Mutating a nanobody against Succinivibrio ribosome silencing factor

The target was ribosome silencing factor from Succinivibrio: MQTENHNTENLLERCLSILSDSKAHDIVNIDVSKASSLCDNAVICTGTSNRHVSAIAKRLEDKLYEYGYKHITLSGEQTGEWVIADLGEVMVHIMQDEVRRRYELDDLFNCMALGEA

The starting nanobody, numbered sequentially along the chain, was: QVQLQESGGGLVQAGGSLRLSCAASGSISSGNAIGWYRQAPGKEREFVAAIGSAGGTYYADSVKGRFTISRDNAKNTVYLQMNSLKPEDTAVYYCAVFYLSRPLFPYWGQGTQVTVSS

In silico complex, binder last:
């Protein structure tokens, strides 16, 4: 099985489903395609602990691998404070609520998505 | 990677104004937001204001109406105009750039001290 049509059906939809099944909280998807040529969607979600954040990221990687997505990069996984999963067209940010609120990440990413050049 | 340099801090009386600058070493014209944060002695760093590369803005409630964030993409610089300053605004102010398409955490500047006297 190659990277063809079954992989492109809906990476975003599969990502959101896996995050929900992993018990991630407050899952938010932001269309950033107008603000970035490299990424169409930023997804932000919250885990309840460093261990849970890392587990969400690992499960996302493992499940997407089963769907045939081979080029997934995780950053920050070892600490679990803020993990970033680069899926290519979708970028997933997984963190504890404290980090999310401290940096106002939802509003920052909405700032990026809002407005036209 | 982009490096950031804050400037424009100083000592000012309450009710006064300052304009902070955040100069970037590279282009900030797309795919990012730049945020201003501040940290008073003994406190955690807190959000102040942000502006996206497409022009969207957001402000913390404590500064809304008093501070204005803007950007000049030709100069790779973001500005924070701070009016009606209060002693509670005293802090080291940092800018940070956030990228949507990068797996790296935000990059921070060096900080600039703002001191507001009574």
């Amino acid at each position: 099985m190659q990277t063809e049509n079954h992989n492109t059906e809906n990476l975003l939809e599969r990502c959101l489903s896996i995050l929900s099944d992993s018990k991630a909280h407050d899952i938010v998807n932001i269309d950033v395609s107008k603000a970035s040529s490299l990424c169409d969607n930023a997804v932000i979600c919250t885990g309840t602990s460093n261990r849970h954040v890392s587990a969400i990221a690992k499960r996302l990687e493992d499940k997407l691998y089963e769907y045939g997505y081979k080029h997934i990069t995780l950053s920050g996984e070892q600490t679990g404070e803020w993990v970033i999963a680069d899926l290519g067209e979708v970028m997933v940010h997984i963190m504890q609520d404290e980090v999310r609120r401290r940096y106002e990440l939802d509003d920052l990413f909405n700032c990026m998505a809002l407005g036209e050049a | 990677q982009v490096q950031l340099q804050e400037s424009g801090g100083g000592l000012v009386q309450a009710g006064g104004s300052l304009r902070l600058s955040c100069a970037a070493s590279g282009s900030i014209s797309s795919g990012n937001a730049i945020g201003w944060y501040r940290q008073a002695p003994g406190k955690e760093r807190e959000f102040v204001a942000a502006i996206g590369s497409a022009g969207g803005t957001y402000y913390a409630d404590s500064v809304k109406g008093r501070f204005t964030i803007s950007r000049d993409n030709a100069k790779n610089t973001v500005y924070l105009q701070m009016n009606s300053l209060k002693p509670e605004d005293t802090a080291v102010y940092y800018c940070a750039v956030f990228y949507l398409s990068r797996p790296l955490f935000p990059y921070w500047g060096q900080g600039t001290q703002v001191t507001v006297s009574s």

All structures and binding effects here were computed, and experiments might show something different.

The first mutant was T57M in CDR2, where the binder's threonine only grazed target Cys111. Under T57M, predicted affinity held steady. The methionine also reached target Leu114, but both contacts were faint, so it probably buried little extra surface. The starting design remained the reference, the best so far and the basis for the next mutant.

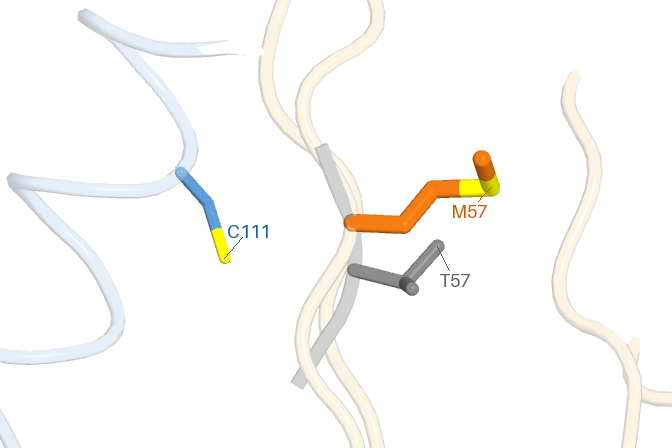
T57M beside target Cys111, with the old side chain gray, the new one orange and the target blue. The close-ups each come from a single predicted structure, whose polar contacts are dashed; the text counts only contacts that most of the models share.

L104S changed a CDR3 leucine that had no lasting contact with the target. Incorporating L104S was predicted to boost affinity, and this mutant became the reference. The serine brushed target Trp82 and Ile84, while binder Pro103 gained contacts with target Asp86 and Met91, and binder Ala33 with target Leu108. Removing a greasy side chain that had no partner may have let the loop settle better.

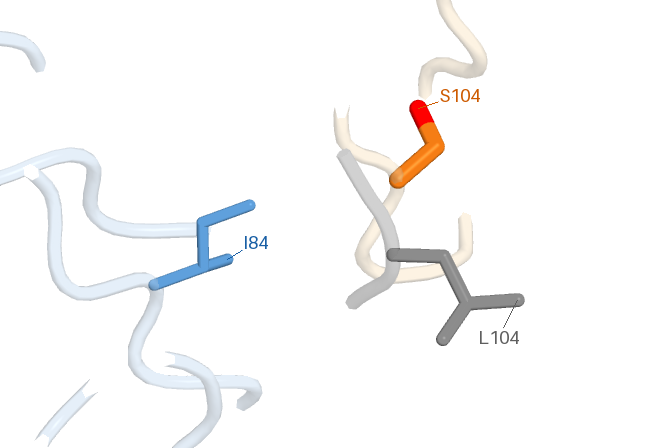
L104S with target Ile84.

Y58N+S101D altered both CDR2 and CDR3. Binder Tyr58 had rested on target Asp107 and hydrogen-bonded to it, and binder Ser101 had lain against target Leu38. For modelled binding, the pair was beneficial, and both mutations joined the reference. Asn58 bonded to the backbone of target Asp107 and touched both that residue and Cys111, while Asp101 spanned target Leu38 and Met91. Binder Ser53 and Ala54 engaged target Ala35, and binder Pro103 traded target Asp86 and Met91 for Ser75. A smaller residue at 58 may have let CDR2 sit closer, but the gain could not be assigned to either mutation alone.

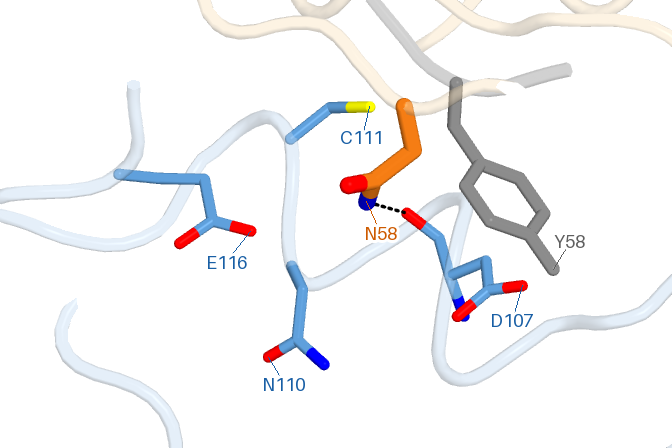
Y58N among target Asp107, Asn110, Cys111 and Glu116.

S53K replaced the CDR2 serine that now hydrogen-bonded to the backbone of target Ala35. Versus the reference, the S53K mutant was predicted to be the weaker binder, and it was dropped. The lysine found no stable partner. Binder Asn32 picked up target Met112, but binder Leu100 and Phe105 came away from target Val32 and Trp82, respectively. A long, positively charged side chain may have fitted poorly here and disturbed the seating of CDR3.

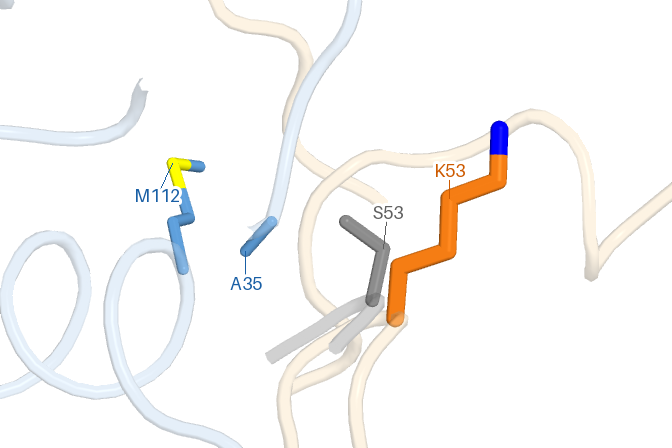
S53K with target Ala35 and Met112.

D101P+R102N changed neighbors in CDR3. The aspartate had packed against target Leu38 and Met91, and the arginine had skimmed target Ile84 and His93. Compared with the reference, the pair was predicted to reduce affinity sharply, and it was discarded. The mutant could not be placed reliably on the target, so its contacts were unknown. Proline restricts the backbone and could have distorted the loop, though losing the arginine may also have mattered.

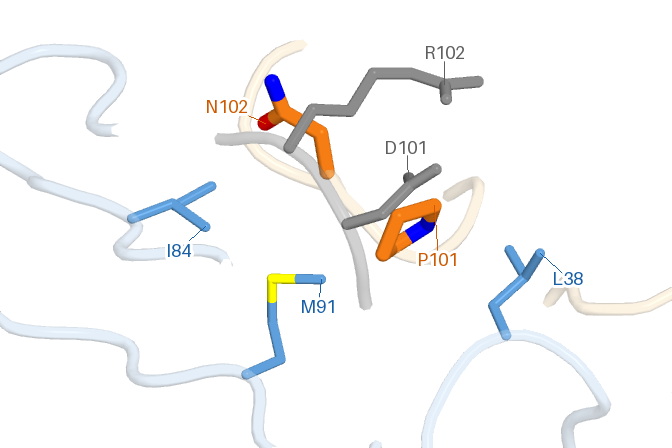
D101P+R102N with target Leu38, Ile84 and Met91.

G56P replaced a CDR2 glycine in faint contact with target Cys111 and Ala117. In the prediction, G56P left the nanobody binding about as tightly, so the reference stood. The proline rested on target Cys111, and CDR3 gained contacts with target Ser36 and Leu38, but those with target Ala35 and Ser75 were lost. These changes may have roughly cancelled.

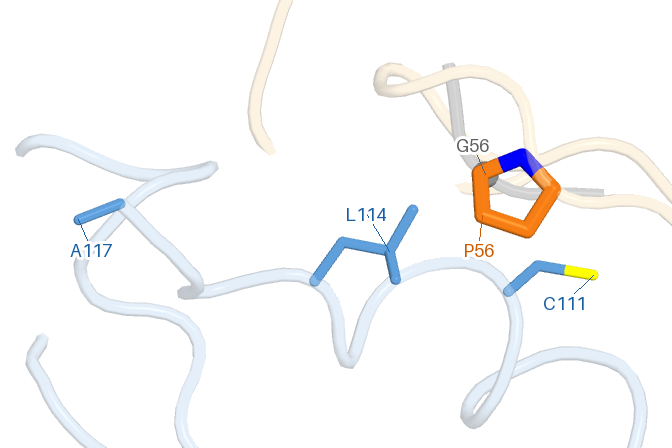
G56P near target Cys111, Leu114 and Ala117.

F98S changed the CDR3 phenylalanine that sat among target Trp82, Tyr103, Leu105 and Leu108. Under F98S, computed affinity went down steeply, and the reference kept its phenylalanine. The serine touched only target Leu108 and Phe109, and target Tyr103 lost its packing with binder Tyr37 while meeting binder Phe105. A small hydroxyl side chain presumably could not cover the aromatic and aliphatic patch that the ring had buried.

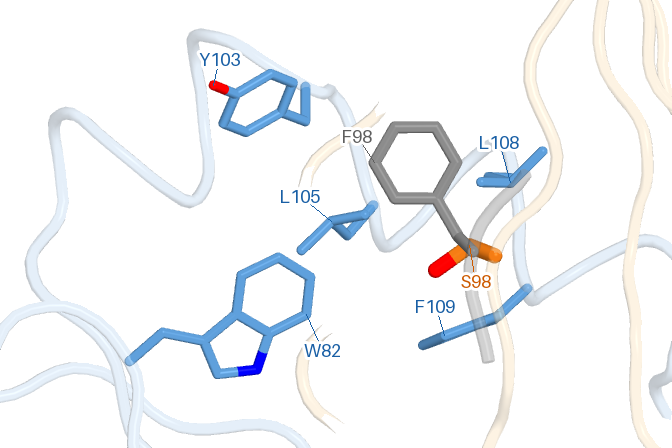
F98S among target Trp82, Tyr103, Leu105, Leu108 and Phe109.

G35L+F98Y revisited that phenylalanine together with a CDR1 glycine that lay just within reach of target Leu108. Incorporating the pair was expected to reduce affinity greatly, and neither mutation was kept. Tyr98 retained the phenylalanine's partners and Leu35 pressed against target Leu108. However, binder Ala33 lost that same leucine, and framework Tyr37 lost both its packing and its hydrogen bond with target Tyr103. The new leucine may have crowded the interface, or the added hydroxyl may have been costly to bury; the double mutant could not distinguish these.

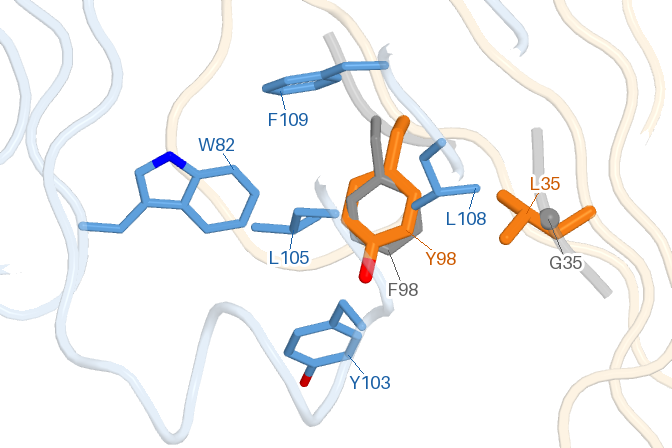
G35L+F98Y among target Trp82, Tyr103, Leu105, Leu108 and Phe109.

N58R+S104P came next. Binder Asn58 had bonded to the backbone of target Asp107 and touched Cys111, and binder Ser104 by now lay against target Trp82. For predicted binding, the pair was inconsequential, and the reference was unchanged. Arg58 lacked the hydrogen bond but stretched along target Asp107, Asn110 and Cys111, while Pro104 kept the tryptophan contact. Broader packing may have made up for the missing bond.

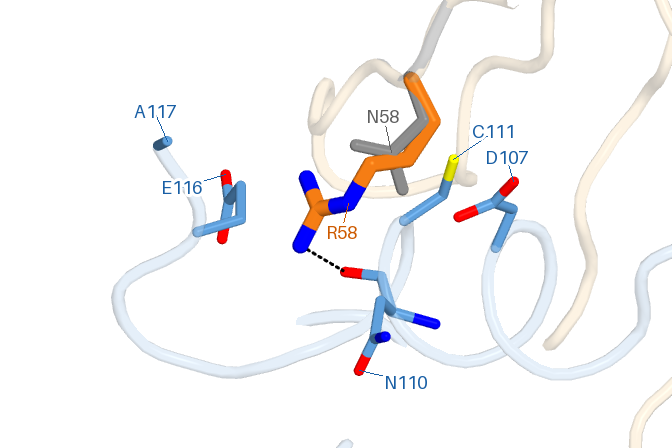
N58R with target Asp107, Asn110, Cys111, Glu116 and Ala117.

P103A replaced the CDR3 proline resting on target Ser75 and Ile84. Versus the reference, the P103A mutant was modelled as an about equally good binder, and it was not carried forward. Alanine still met target Ile84. Binder Ser104 left target Trp82, while binder Ala33 regained target Met112. A small nonpolar side chain apparently sufficed here, even without the rigid ring.

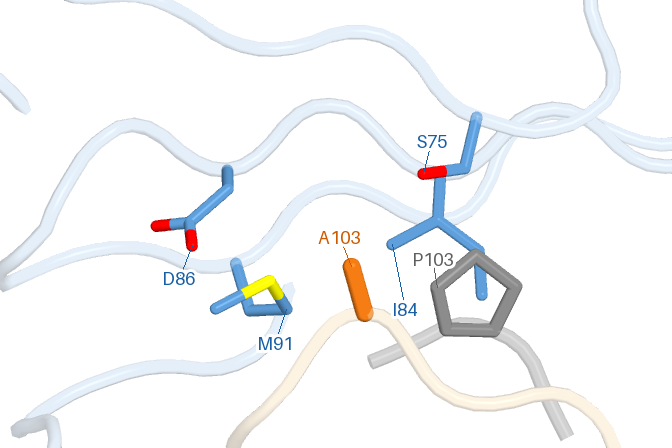
P103A with target Ser75, Ile84, Asp86 and Met91, the old binder superimposed on the new pose.

G52E changed a CDR2 glycine that lightly touched target Cys111 and Met112. Compared with the reference, G52E was predicted to reduce affinity, and it was set aside. The glutamate packed against target Cys111, and CDR3 made new contacts with target Ser36 and His93. Yet binder Ser53 lost its bond to target Ala35, and binder Asn58 and Phe98 lost their packing with target Asp107 and Tyr103, respectively. There was probably too little room for a long charged side chain without unsettling its surroundings.

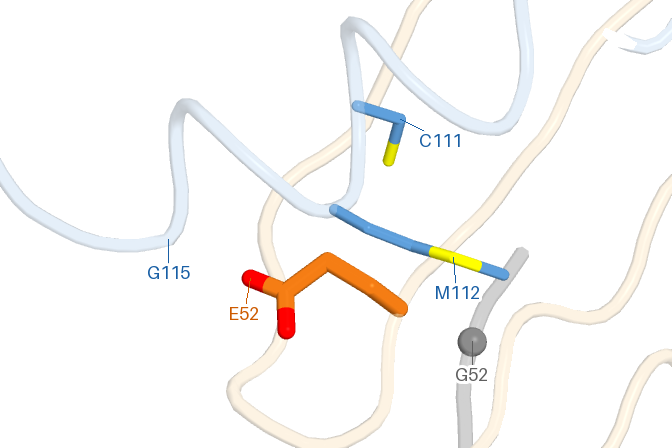
G52E beside target Cys111, Met112 and Gly115.

Y99L+L100N returned to CDR3. The tyrosine had only brushed target His93 and Phe109, whereas the leucine had nestled against target Val32, Phe109 and Met112, its backbone hydrogen-bonding to His93. In the model, the pair left the nanobody binding far less tightly, and it was rejected. The pose shifted, with Leu99 finding no consistent partner and Asn100 turning to target Ala35 and Ser36. CDR2 lost contacts with target Ala35 and Leu108. Putting a polar amide in place of a hydrophobic anchor was a plausible cause, although the change at 99 could have contributed.

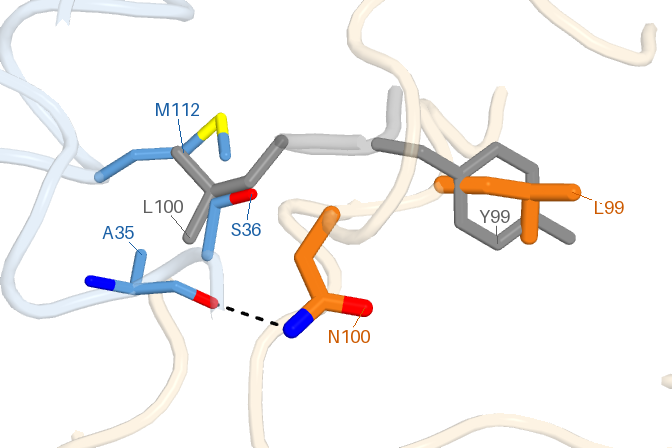
Y99L+L100N with target Ala35, Ser36 and Met112, the old binder superimposed on the new pose.

D101N+F105W changed the CDR3 aspartate lying on target Leu38 and Met91 and the phenylalanine lying on target Trp82. Under these mutations, predicted affinity held about steady, and the reference stayed. Asn101 kept only target Met91, Trp105 covered target Glu81 as well as Trp82, and binder Pro103 lifted off target Ser75 and Ile84. Either both conservative changes were tolerated, or the larger ring offset losses elsewhere.

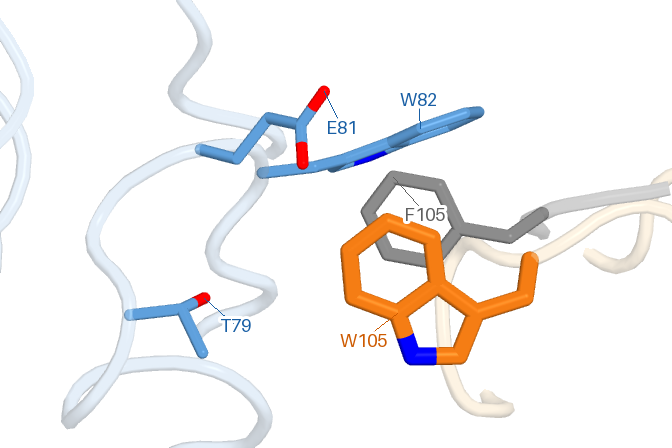
F105W with target Thr79, Glu81 and Trp82.

D101G changed only that aspartate, the partner of target Leu38 and Met91. Incorporating D101G was predicted to reduce affinity severely, so Asp101 was retained. Glycine scarcely reached either residue, and binder Ser104 lost target Trp82. The position seemed to need a side chain, perhaps both to cover the target and to restrain a loop that glycine would make more flexible.

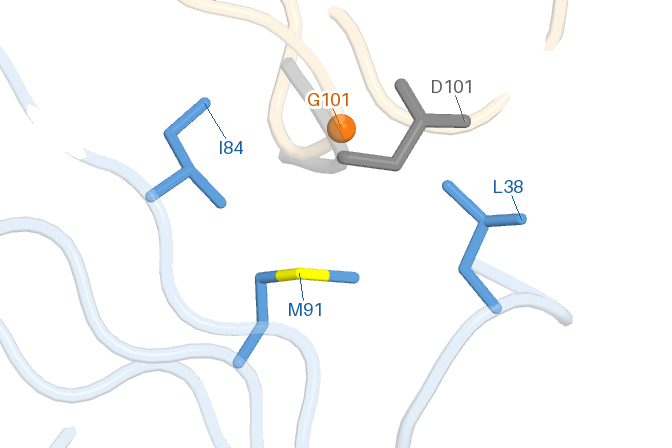
D101G with target Leu38, Ile84 and Met91.

S104N replaced the CDR3 serine against target Trp82. For computed binding, S104N made little difference, and the serine stayed. Asparagine made the same contact. Together with the earlier proline mutant, this suggested that several compact residues could serve where leucine had been less suitable.

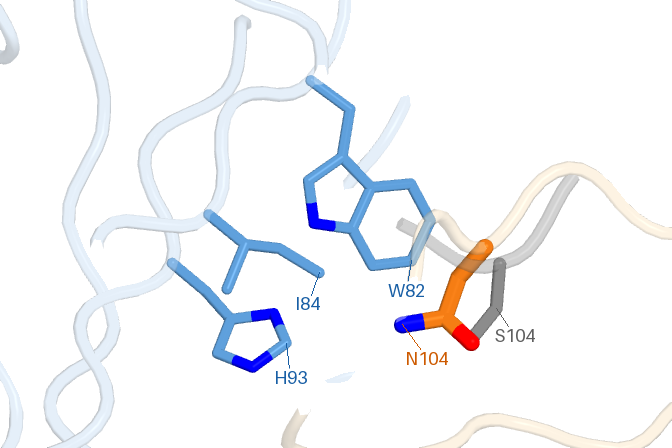
S104N near target Trp82, Ile84 and His93.

S53D again changed the CDR2 serine bonded to the backbone of target Ala35. Versus the reference, the S53D mutant was predicted to be the stronger binder, and it became the new reference. The aspartate gave up that bond and only grazed target Ala35 and Met112. Elsewhere, the backbone of binder Phe47 bonded to target Glu104, binder Ala50 met target Cys111, and binder Asn58 moved its packing from target Asp107 to Asn110, while binder Leu100 left target Val32. Better seating along the target helix was a possible reason, as the aspartate's own contacts did not explain the gain. Since lysine and aspartate both lost the serine's bond, that loss alone was unlikely to account for S53K.

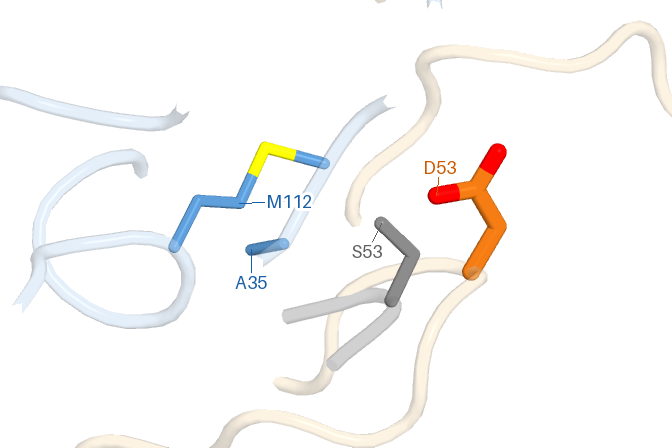
S53D with target Ala35 and Met112.

Y99F removed the hydroxyl from a CDR3 tyrosine in light contact with target Ile84, His93 and Phe109. Compared with the reference, Y99F was predicted to reduce affinity, and the tyrosine was kept. Phenylalanine made similarly faint contacts with target His93, Phe109 and Met112. The hydroxyl seemed to matter, but the contacts did not show why.

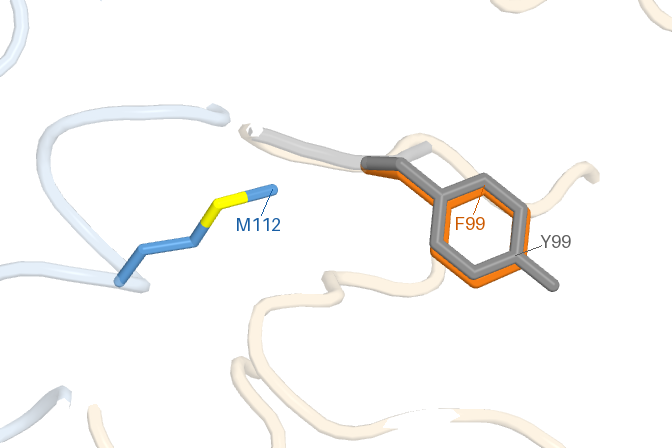
Y99F beside target Met112.

The best design overall carried S53D+Y58N+S101D+L104S, had a confidently modelled interface, and was predicted to bind far better than the start: QVQLQESGGGLVQAGGSLRLSCAASGSISSGNAIGWYRQAPGKEREFVAAIGDAGGTNYADSVKGRFTISRDNAKNTVYLQMNSLKPEDTAVYYCAVFYLDRPSFPYWGQGTQVTVSS

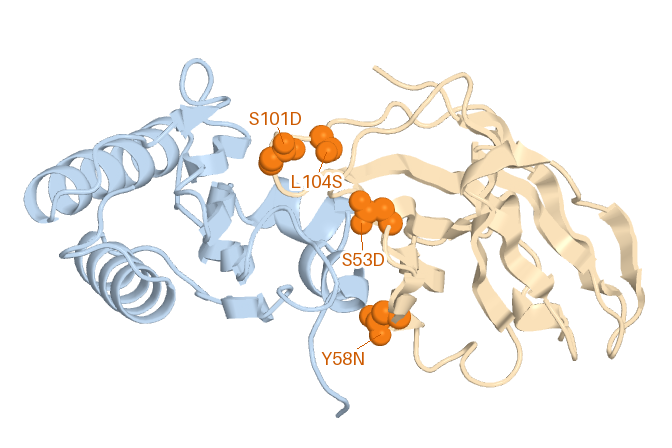
The whole final complex, with the target pale blue, the binder pale orange and the side chains of S53D+Y58N+S101D+L104S as orange spheres.

The predictions favored a binder that covered the target's hydrophobic surface with CDR3. That meant a phenyl ring at binder position 98 against target Trp82, Tyr103, Leu105, Leu108 and Phe109, and probably leucine at 100 against target Phe109 and Met112, with its backbone bonded to His93. An aromatic residue at binder 105 covered target Trp82, and tyrosine was preferred at binder 99. The binder's framework residues Tyr37, Phe47 and Trp108, never varied, held the target stretch from Tyr103 to Leu108.

Around that core, the predictions favored short polar side chains on the binder: aspartate at 53, serine or asparagine at 104, and asparagine at 58 together with aspartate at 101. Positions 56, 57 and 103 tolerated the substitutions tried. The changes to avoid were serine at 98, glycine at 101, glutamate at 52, lysine at 53 and phenylalanine at 99, along with the pairs G35L+F98Y, Y99L+L100N and D101P+R102N, whose members were never tested separately.